Side-chain swaps in a minibinder against a PAS domain-containing protein

The target was a PAS domain-containing protein from Rhodospirillales.

Target sequence: MDGRAVNGIWADLDYNFVVVEPDEVLSVRTAGFLDHCRNVQGDRPFPRWSDFKLHNLANEVIPYTAVVDVAHQPTAFTYRFWGTGHTEIKGVDMTGKRVAEITASELARIGVRQYQMILAQGRPLVFLHTLKHYGAWKDHIQVSGRVPFSEDGRTIDKIVSYSNYDEDRLAWSEIYHSLLTPERAQVAQR

Starting binder sequence: MTLTERIARILDGDDDGSDQTPDQRTRAAVALVRFQLGATREQVEAAKRMSRDELLAFARRLMQ

Backbone model:
């Protein structure tokens, strides 16, 4: 028996990413978000959260932002801000919850790994997501820019992220919502 | 490093010692072709069936 049979009937999800350098980003909204963080940073090693105001981001960007608080020893990522667009697309409000608590272990694993890469490299990175769902290669766009913040210039204490779905927002929403409802419960509700 | 060289390194498993499967490497390469070179949906579907050398030649043509 494979692990899927133990957990009942649910989606086969192969979720991953490739790194894109910040200066290679084609999306105007993603580039604008990264430029704003760089302007807040100035000549400091990191932008400071105390200098950052979410309402200074473009209106179309704000709903798709998220902010995590970063704990160290042990490392943990807890959502401080979860944009309303994330709630709409993903069907959950992660405010106050750990990234590791994301429903569907593949989403949680990949999210934690991306935040860990930001800590290890100490600079902004862009993540272009890849997906198979039920064995089918899906090429829906989801691009996340993630930026480390530090008040003291040494210890990363927050990571601010923006996710761009381009034309594929509804397709991603369908996938995310399917991961929240066990197939057995869906059958019972027919 | 050019985008084509980066795609080749991803396909060959030479970037950062990743443990990605060949299928995951191919998906990463095609995602870069779509995202950074603006391949159409039809071109992406064709690219999914390309060999390594075909995909690299295709990426070079899109860069023109």
């Amino acid at each position: 028996m494979d692990g899927r049979a133990v957990n009942g009937i649910w989606a086969d999800l192969d979720y991953n990413f490739v790194v894109v350098e910040p200066d290679e980003v084609l999306s105007v909204r993603t580039a604008g978000f990264l430029d704003h963080c760089r302007n807040v940073q100035g000549d400091r090693p990191f932008p400071r959260w105390s200098d950052f105001k979410l309402h200074n981001l473009a209106n179309e960007v704000i709903p798709y932002t998220a902010v995590v608080d970063v704990a160290h020893q042990p490392t943990a990522f807890t959502y401080r801000f979860w944009g309303t667009g994330h709630t709409e697309i993903k069907g959950v409000d992660m405010t106050g919850k750990r990234v590791a608590e994301i429903t569907a272990s593949e989403l949680a694993r990949i999210g934690v790994r991306q935040y860990q890469m930001i800590l290890a490299q100490g600079r902004p990175l862009v993540f272009l997501h890849t997906l198979k769902h039920y064995g089918a290669w899906k090429d829906h766009i989801q691009v996340s820019g993630r930026v480390p913040f530090s008040e003291d210039g040494r210890t990363i204490d927050k990571i601010v992220s923006y996710s761009n779905y381009d034309e594929d927002r509804l397709a991603w929403s369908e996938i995310y919502h399917s991961l929240l409802t066990p197939e057995r419960a869906q059958v019972a509700q027919r | 490093m050019t985008l084509t060289e980066r795609i080749a390194r991803i396909l060959d498993g030479d970037d950062d010692g990743s443990d990605q499967t060949p299928d995951q490497r191919t998906r990463a390469a095609v995602a870069l072709v779509r995202f950074q070179l603006g391949a159409t949906r039809e071109q992406v579907e064709a690219a999914k069936r390309m060999s390594r050398d075909e995909l690299l030649a295709f990426a070079r043509r899109l860069m023109q």

All structures and binding effects described here came from computation rather than measurement.

The first trial made the binder swap Gln36→Met, and predicted affinity was lower. Gln36, on helix 2, had hydrogen-bonded to the backbone of target Glu24. Methionine lay against target Glu24 and Val25 instead, and the binder shifted, losing a salt bridge from its Asp23 to target Lys132. Nonpolar contact apparently did not replace the hydrogen bond. The starting design remained the parent sequence.

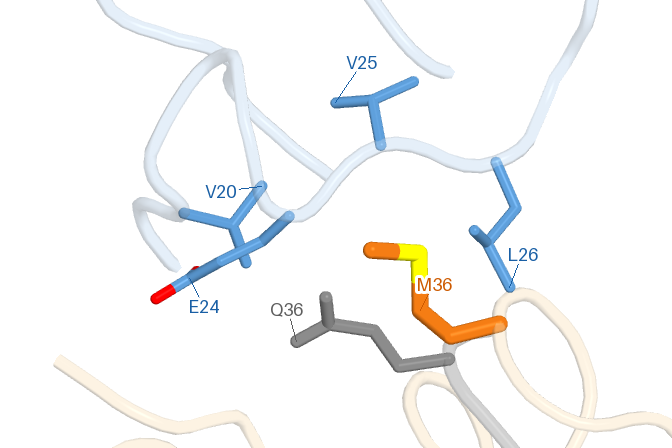
Gln36→Met beside target Glu24 and Val25, with the old side chain gray, the new one orange and target residues blue. Each close-up shows one of several predicted models, with close polar atoms joined by dashes; some don't hold up in repeat predictions, and the text doesn't count them.

Arg6→Trp and Thr26→Met were together predicted to be tolerated, but brought no clear gain and were not kept. On helix 1, tryptophan preserved the hydrogen bond to the backbone of target Val19 but lost arginine's salt bridge to target Glu24. On helix 2, Met26 rested against target Trp137 as threonine had. New contacts elsewhere may have offset the lost charge pair.

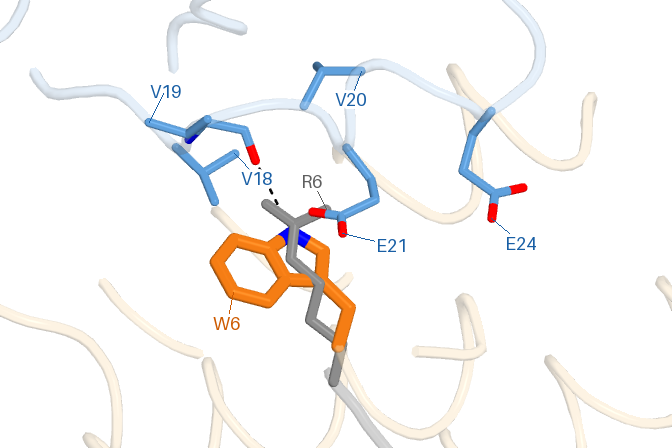
Arg6→Trp with target Val19, Glu21 and Glu24.

With Arg27→Tyr, predicted affinity was far lower. This helix 2 arginine had formed a salt bridge with target Asp14 while lying against target Thr130, Lys132 and Trp137. The variant could not be placed reliably on the target and was dropped. A rigid, neutral ring probably could not replace a flexible, positive side chain there.

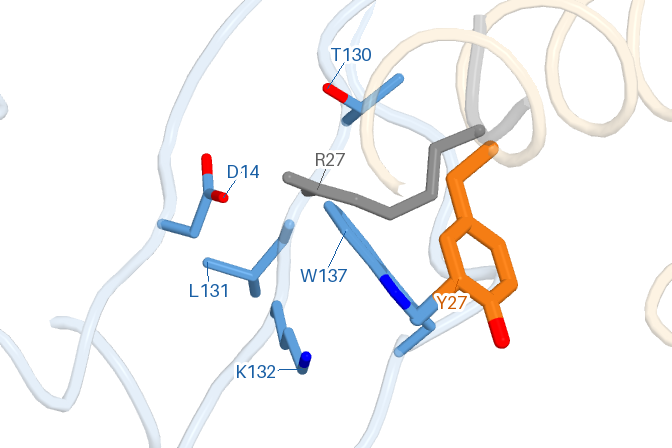
Arg27→Tyr with target Asp14, Thr130, Lys132 and Trp137.

The pair Gln24→Glu and Thr26→Arg was predicted to be damaging and was set aside. Binder Gln24 had hydrogen-bonded to target Asp14, and Thr26 had touched target Trp137. Glutamate might repel that aspartate, but the new binding geometry was uncertain, and neither swap was tested alone.

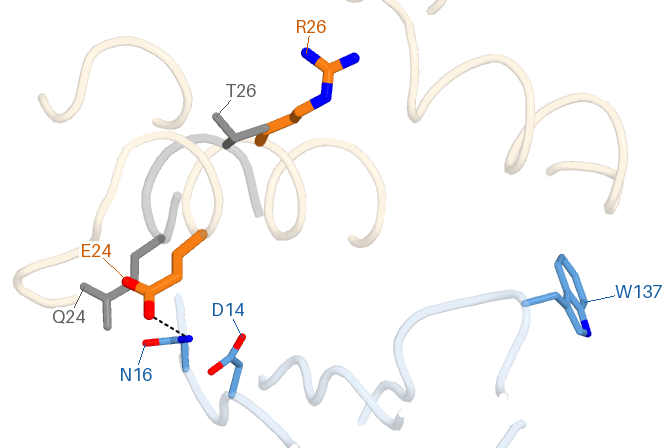
Gln24→Glu and Thr26→Arg with target Asp14, Asn16 and Trp137.

On helix 3, Lys48→Arg gave lower predicted affinity, leaving the parent sequence unchanged. Both side chains leaned on target Trp137, and binder Glu45 no longer sat near the like charge of target Asp139. These contacts did not explain the decline.

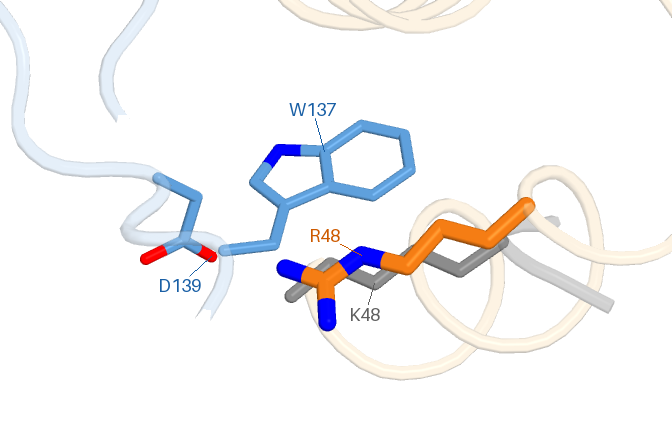
Lys48→Arg with target Trp137 and Asp139.

At the same position, Lys48→Tyr gave higher predicted affinity. Where lysine had touched target Trp137, tyrosine lay against target Lys138 and hydrogen-bonded to the backbone of Asp139. Binder Arg27 also gained a salt bridge to that aspartate, though some other contacts were lost. A ring tipped with a hydroxyl seemed to suit this target loop, offering both packing and a polar anchor. Tyr48 entered the parent sequence.

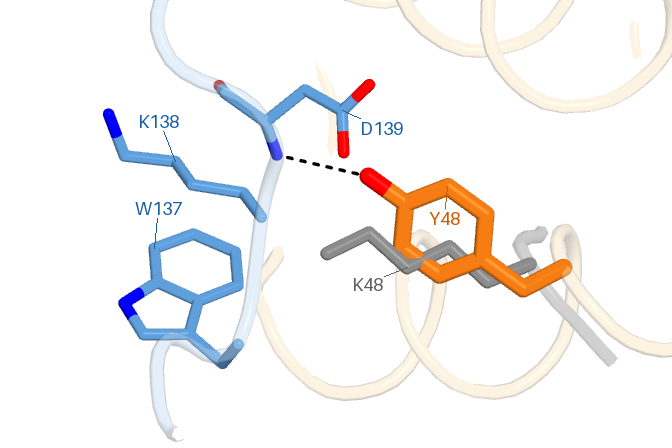
Lys48→Tyr with target Trp137, Lys138 and Asp139.

The next trial combined Phe35→Tyr with Gln36→Met and was predicted to be damaging. Tyr35 retained the ring's contacts with target Leu128 and Val143 and added a hydrogen bond to the backbone of target Leu26. Met36 touched target Glu24 but gave up glutamine's bond to its backbone and the contact with Leu26. As in the first trial, that lost bond may have been the cost. The pair was not adopted.

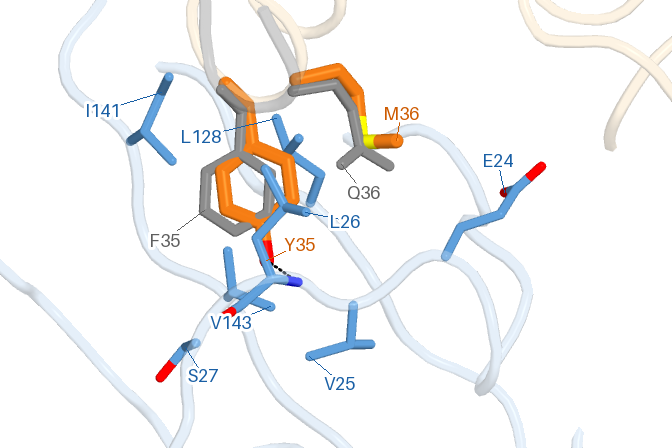
Phe35→Tyr and Gln36→Met with target Glu24, Leu26, Leu128 and Val143.

After Arg34→Gln and Tyr48→Trp, predicted affinity was much lower, and both were discarded. Binder Arg34 and Tyr48 had each contacted target Lys138 and bonded to the backbone of Asp139, with Arg34 also reaching target Ile141. No dependable arrangement emerged for the variant. The swaps may have loosened two holds on one loop, but their effects could not be separated.

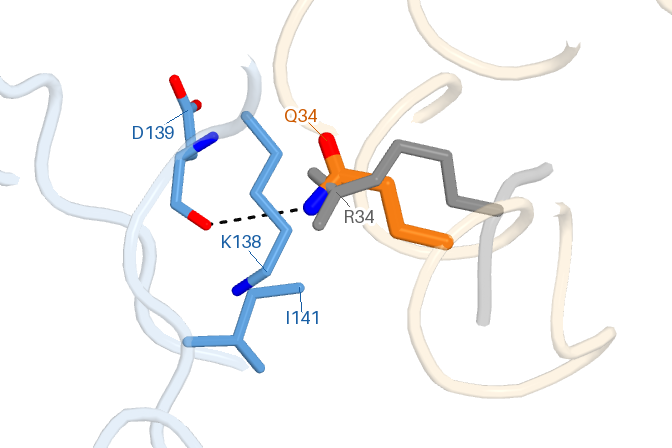
Arg34→Gln with target Lys138, Asp139 and Ile141.

Gln20→His together with Phe35→Tyr was predicted to be advantageous. In the binder loop before helix 2, Gln20 had only grazed the target, whereas histidine lay against target Asn16 and hydrogen-bonded to the backbone of Phe17. Tyr35 again added a bond to the backbone of target Leu26 while keeping its hydrophobic partners, Leu128 and Val143. Either swap could have helped by satisfying a polar backbone group, and both were carried forward.

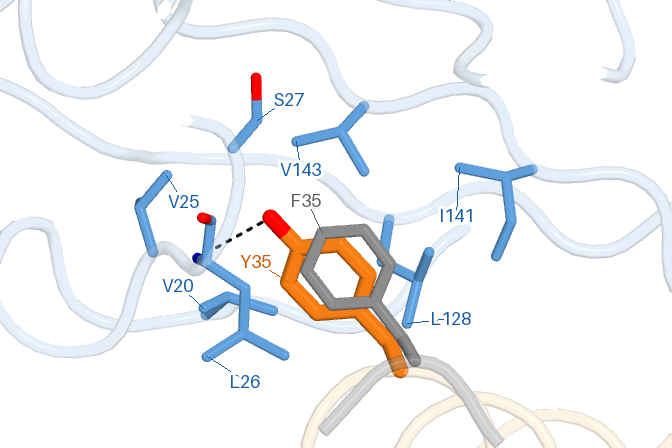
Phe35→Tyr with target Val20, Leu26, Leu128 and Val143.

When Gln36→Met was paired with Ala59→Val, predicted affinity was higher, and both joined the parent sequence. Gln36 had by now lost its hydrogen bond and made little contact, so methionine plausibly gained packing against target Glu24 at little cost. Position 59, on helix 4, had no lasting target contact before or after, though an indirect contribution remained possible. Binder Ser18 replaced His20 in bonding to the backbone of target Phe17, and binder Arg27 recovered a salt bridge to target Asp139 lost in the preceding trial.

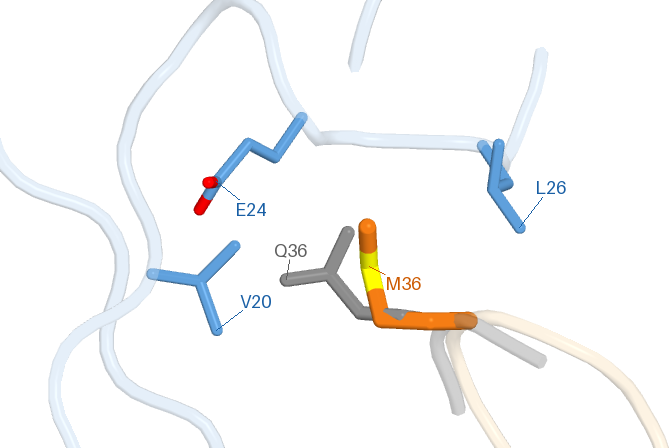
Gln36→Met with target Val20, Glu24 and Leu26.

Ala28→Phe with Arg34→Gly was predicted to be severely damaging and went no further. Alanine had scarcely reached target Val18, while phenylalanine spread over target Asn16, Phe17, Val18 and Thr130. Glycine, however, lost arginine's hold on target Lys138, Asp139 and Ile141, and may have destabilized helix 2. The bulky ring could also have contributed, since the binder loop lost contacts along the same target strand.

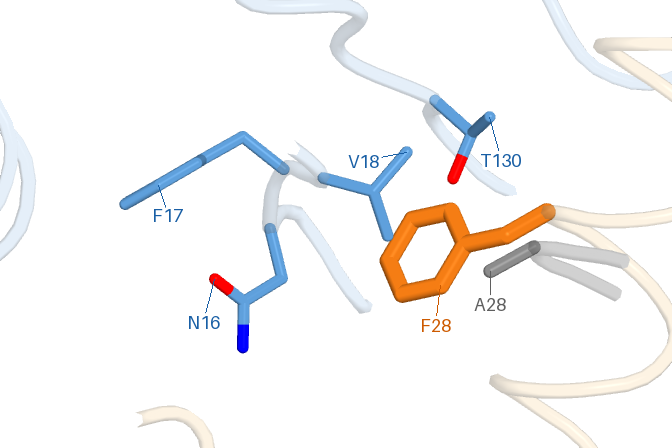
Ala28→Phe with target Asn16, Phe17, Val18 and Thr130.

For Asp19→Asn and Val44→Pro, predicted affinity was lower, so the parent sequence stood. Unlike the largely unengaged aspartate, binder Asn19 met target Asn16 and bonded to the backbone of Phe17, but binder His20 lost its own contact with Asn16. Proline surrendered most of valine's contact with target Trp137 and, lacking a backbone amide hydrogen, may have disturbed helix 3.

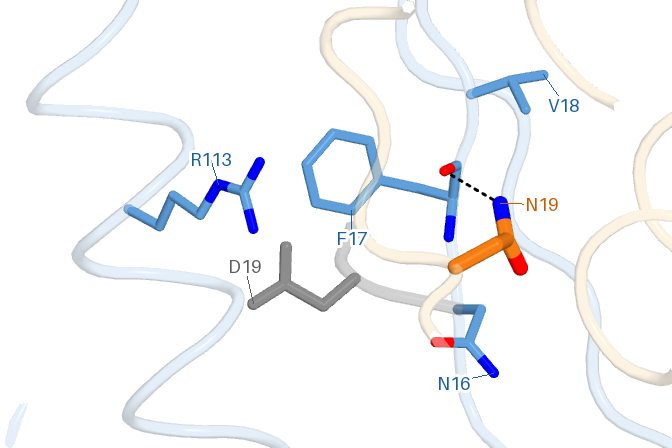
Asp19→Asn with target Asn16, Phe17 and Arg113.

His20→Asn and Arg34→Glu made predicted affinity far lower and were not retained. Asparagine touched target Asn16 as histidine had. Glutamate turned a close approach of like charges into a salt bridge with target Lys138, yet lost the bond to the backbone of target Asp139 and the contact with Ile141. Arginine's reach and hydrogen-bond donors probably mattered more than charge matching, although the swap was not isolated.

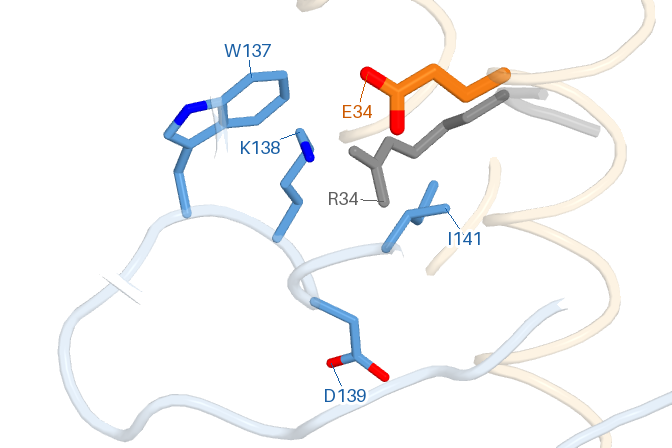
Arg34→Glu with target Lys138, Asp139 and Ile141.

The single swap Gln24→Leu was predicted to be strongly damaging, and glutamine stayed. Leucine still touched target Asp14 but could not hydrogen-bond to it. Covering a carboxylate without supplying a polar partner was the likely penalty.

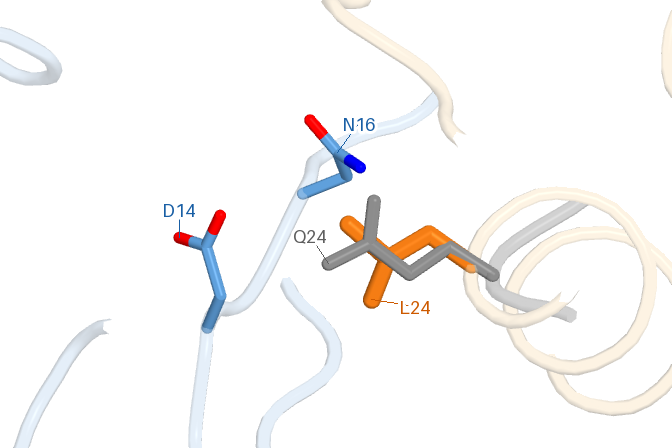
Gln24→Leu with target Asp14 and Asn16.

Ala28→Met and Tyr35→His left predicted affinity about the same, and neither was adopted. Methionine reached target Asn16 and Val18, where alanine had offered little. Histidine kept contact with target Leu128, lost Val143, and bonded to the backbone of target Glu24 instead of Leu26. Gains and losses may have balanced.

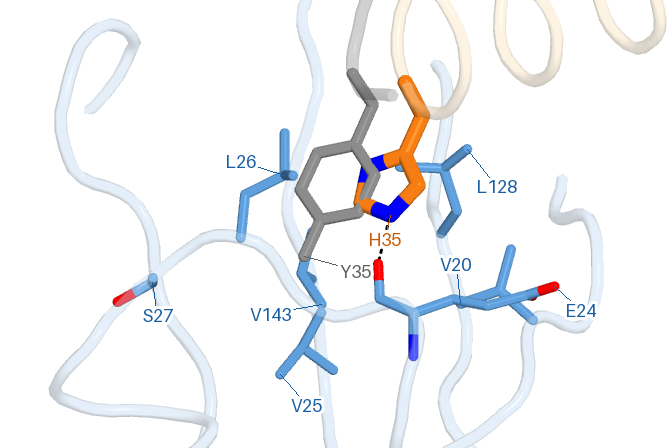
Tyr35→His with target Glu24, Leu26, Leu128 and Val143.

The best design overall carried Gln20→His, Phe35→Tyr, Gln36→Met, Lys48→Tyr and Ala59→Val. Its predicted affinity was far higher than that of the starting design, and its interface was modelled with confidence.

Final binder sequence: MTLTERIARILDGDDDGSDHTPDQRTRAAVALVRYMLGATREQVEAAYRMSRDELLAFVRRLMQ

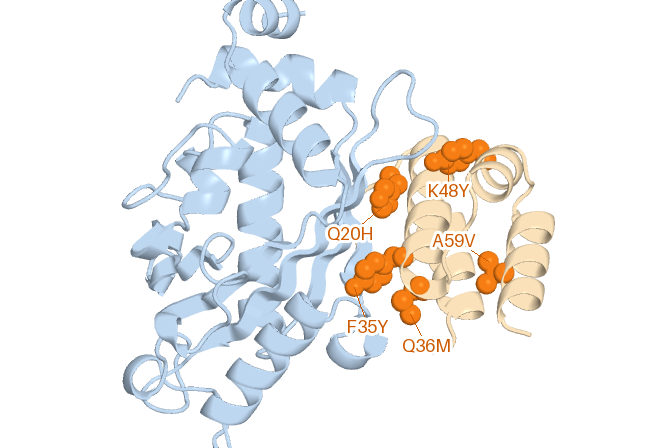
The whole final complex, with the target pale blue, the binder pale orange and side chains that differ from the start as orange spheres.

Against this target, the predictions favored an interface carried by polar anchors on binder helix 2: Gln24 donating a hydrogen bond to target Asp14, Arg27 pairing with target Asp14 and Asp139, and Arg34 reaching target Ile141 and the Asp139 backbone. They also favored aromatic side chains able to bond to the target backbone, with Tyr35 beside target Leu26, Leu128 and Val143, and Tyr48 near the Asp139 loop, although its contacts there did not persist in the final model. The binder loop around Ser18 and His20 engaged target Asn16 and Phe17, while helix 3, including Val44, covered target Trp137.

Binder positions 6, 26 and 28 accepted some larger side chains in paired swaps, and Met36 was favored only alongside Val59, after glutamine's hydrogen bond had gone. The predictions argued against leucine at 24, tyrosine at 27 and arginine at 48 and, on the weaker evidence of paired swaps, against an acid at 24, proline at 44 and every tested replacement of Arg34.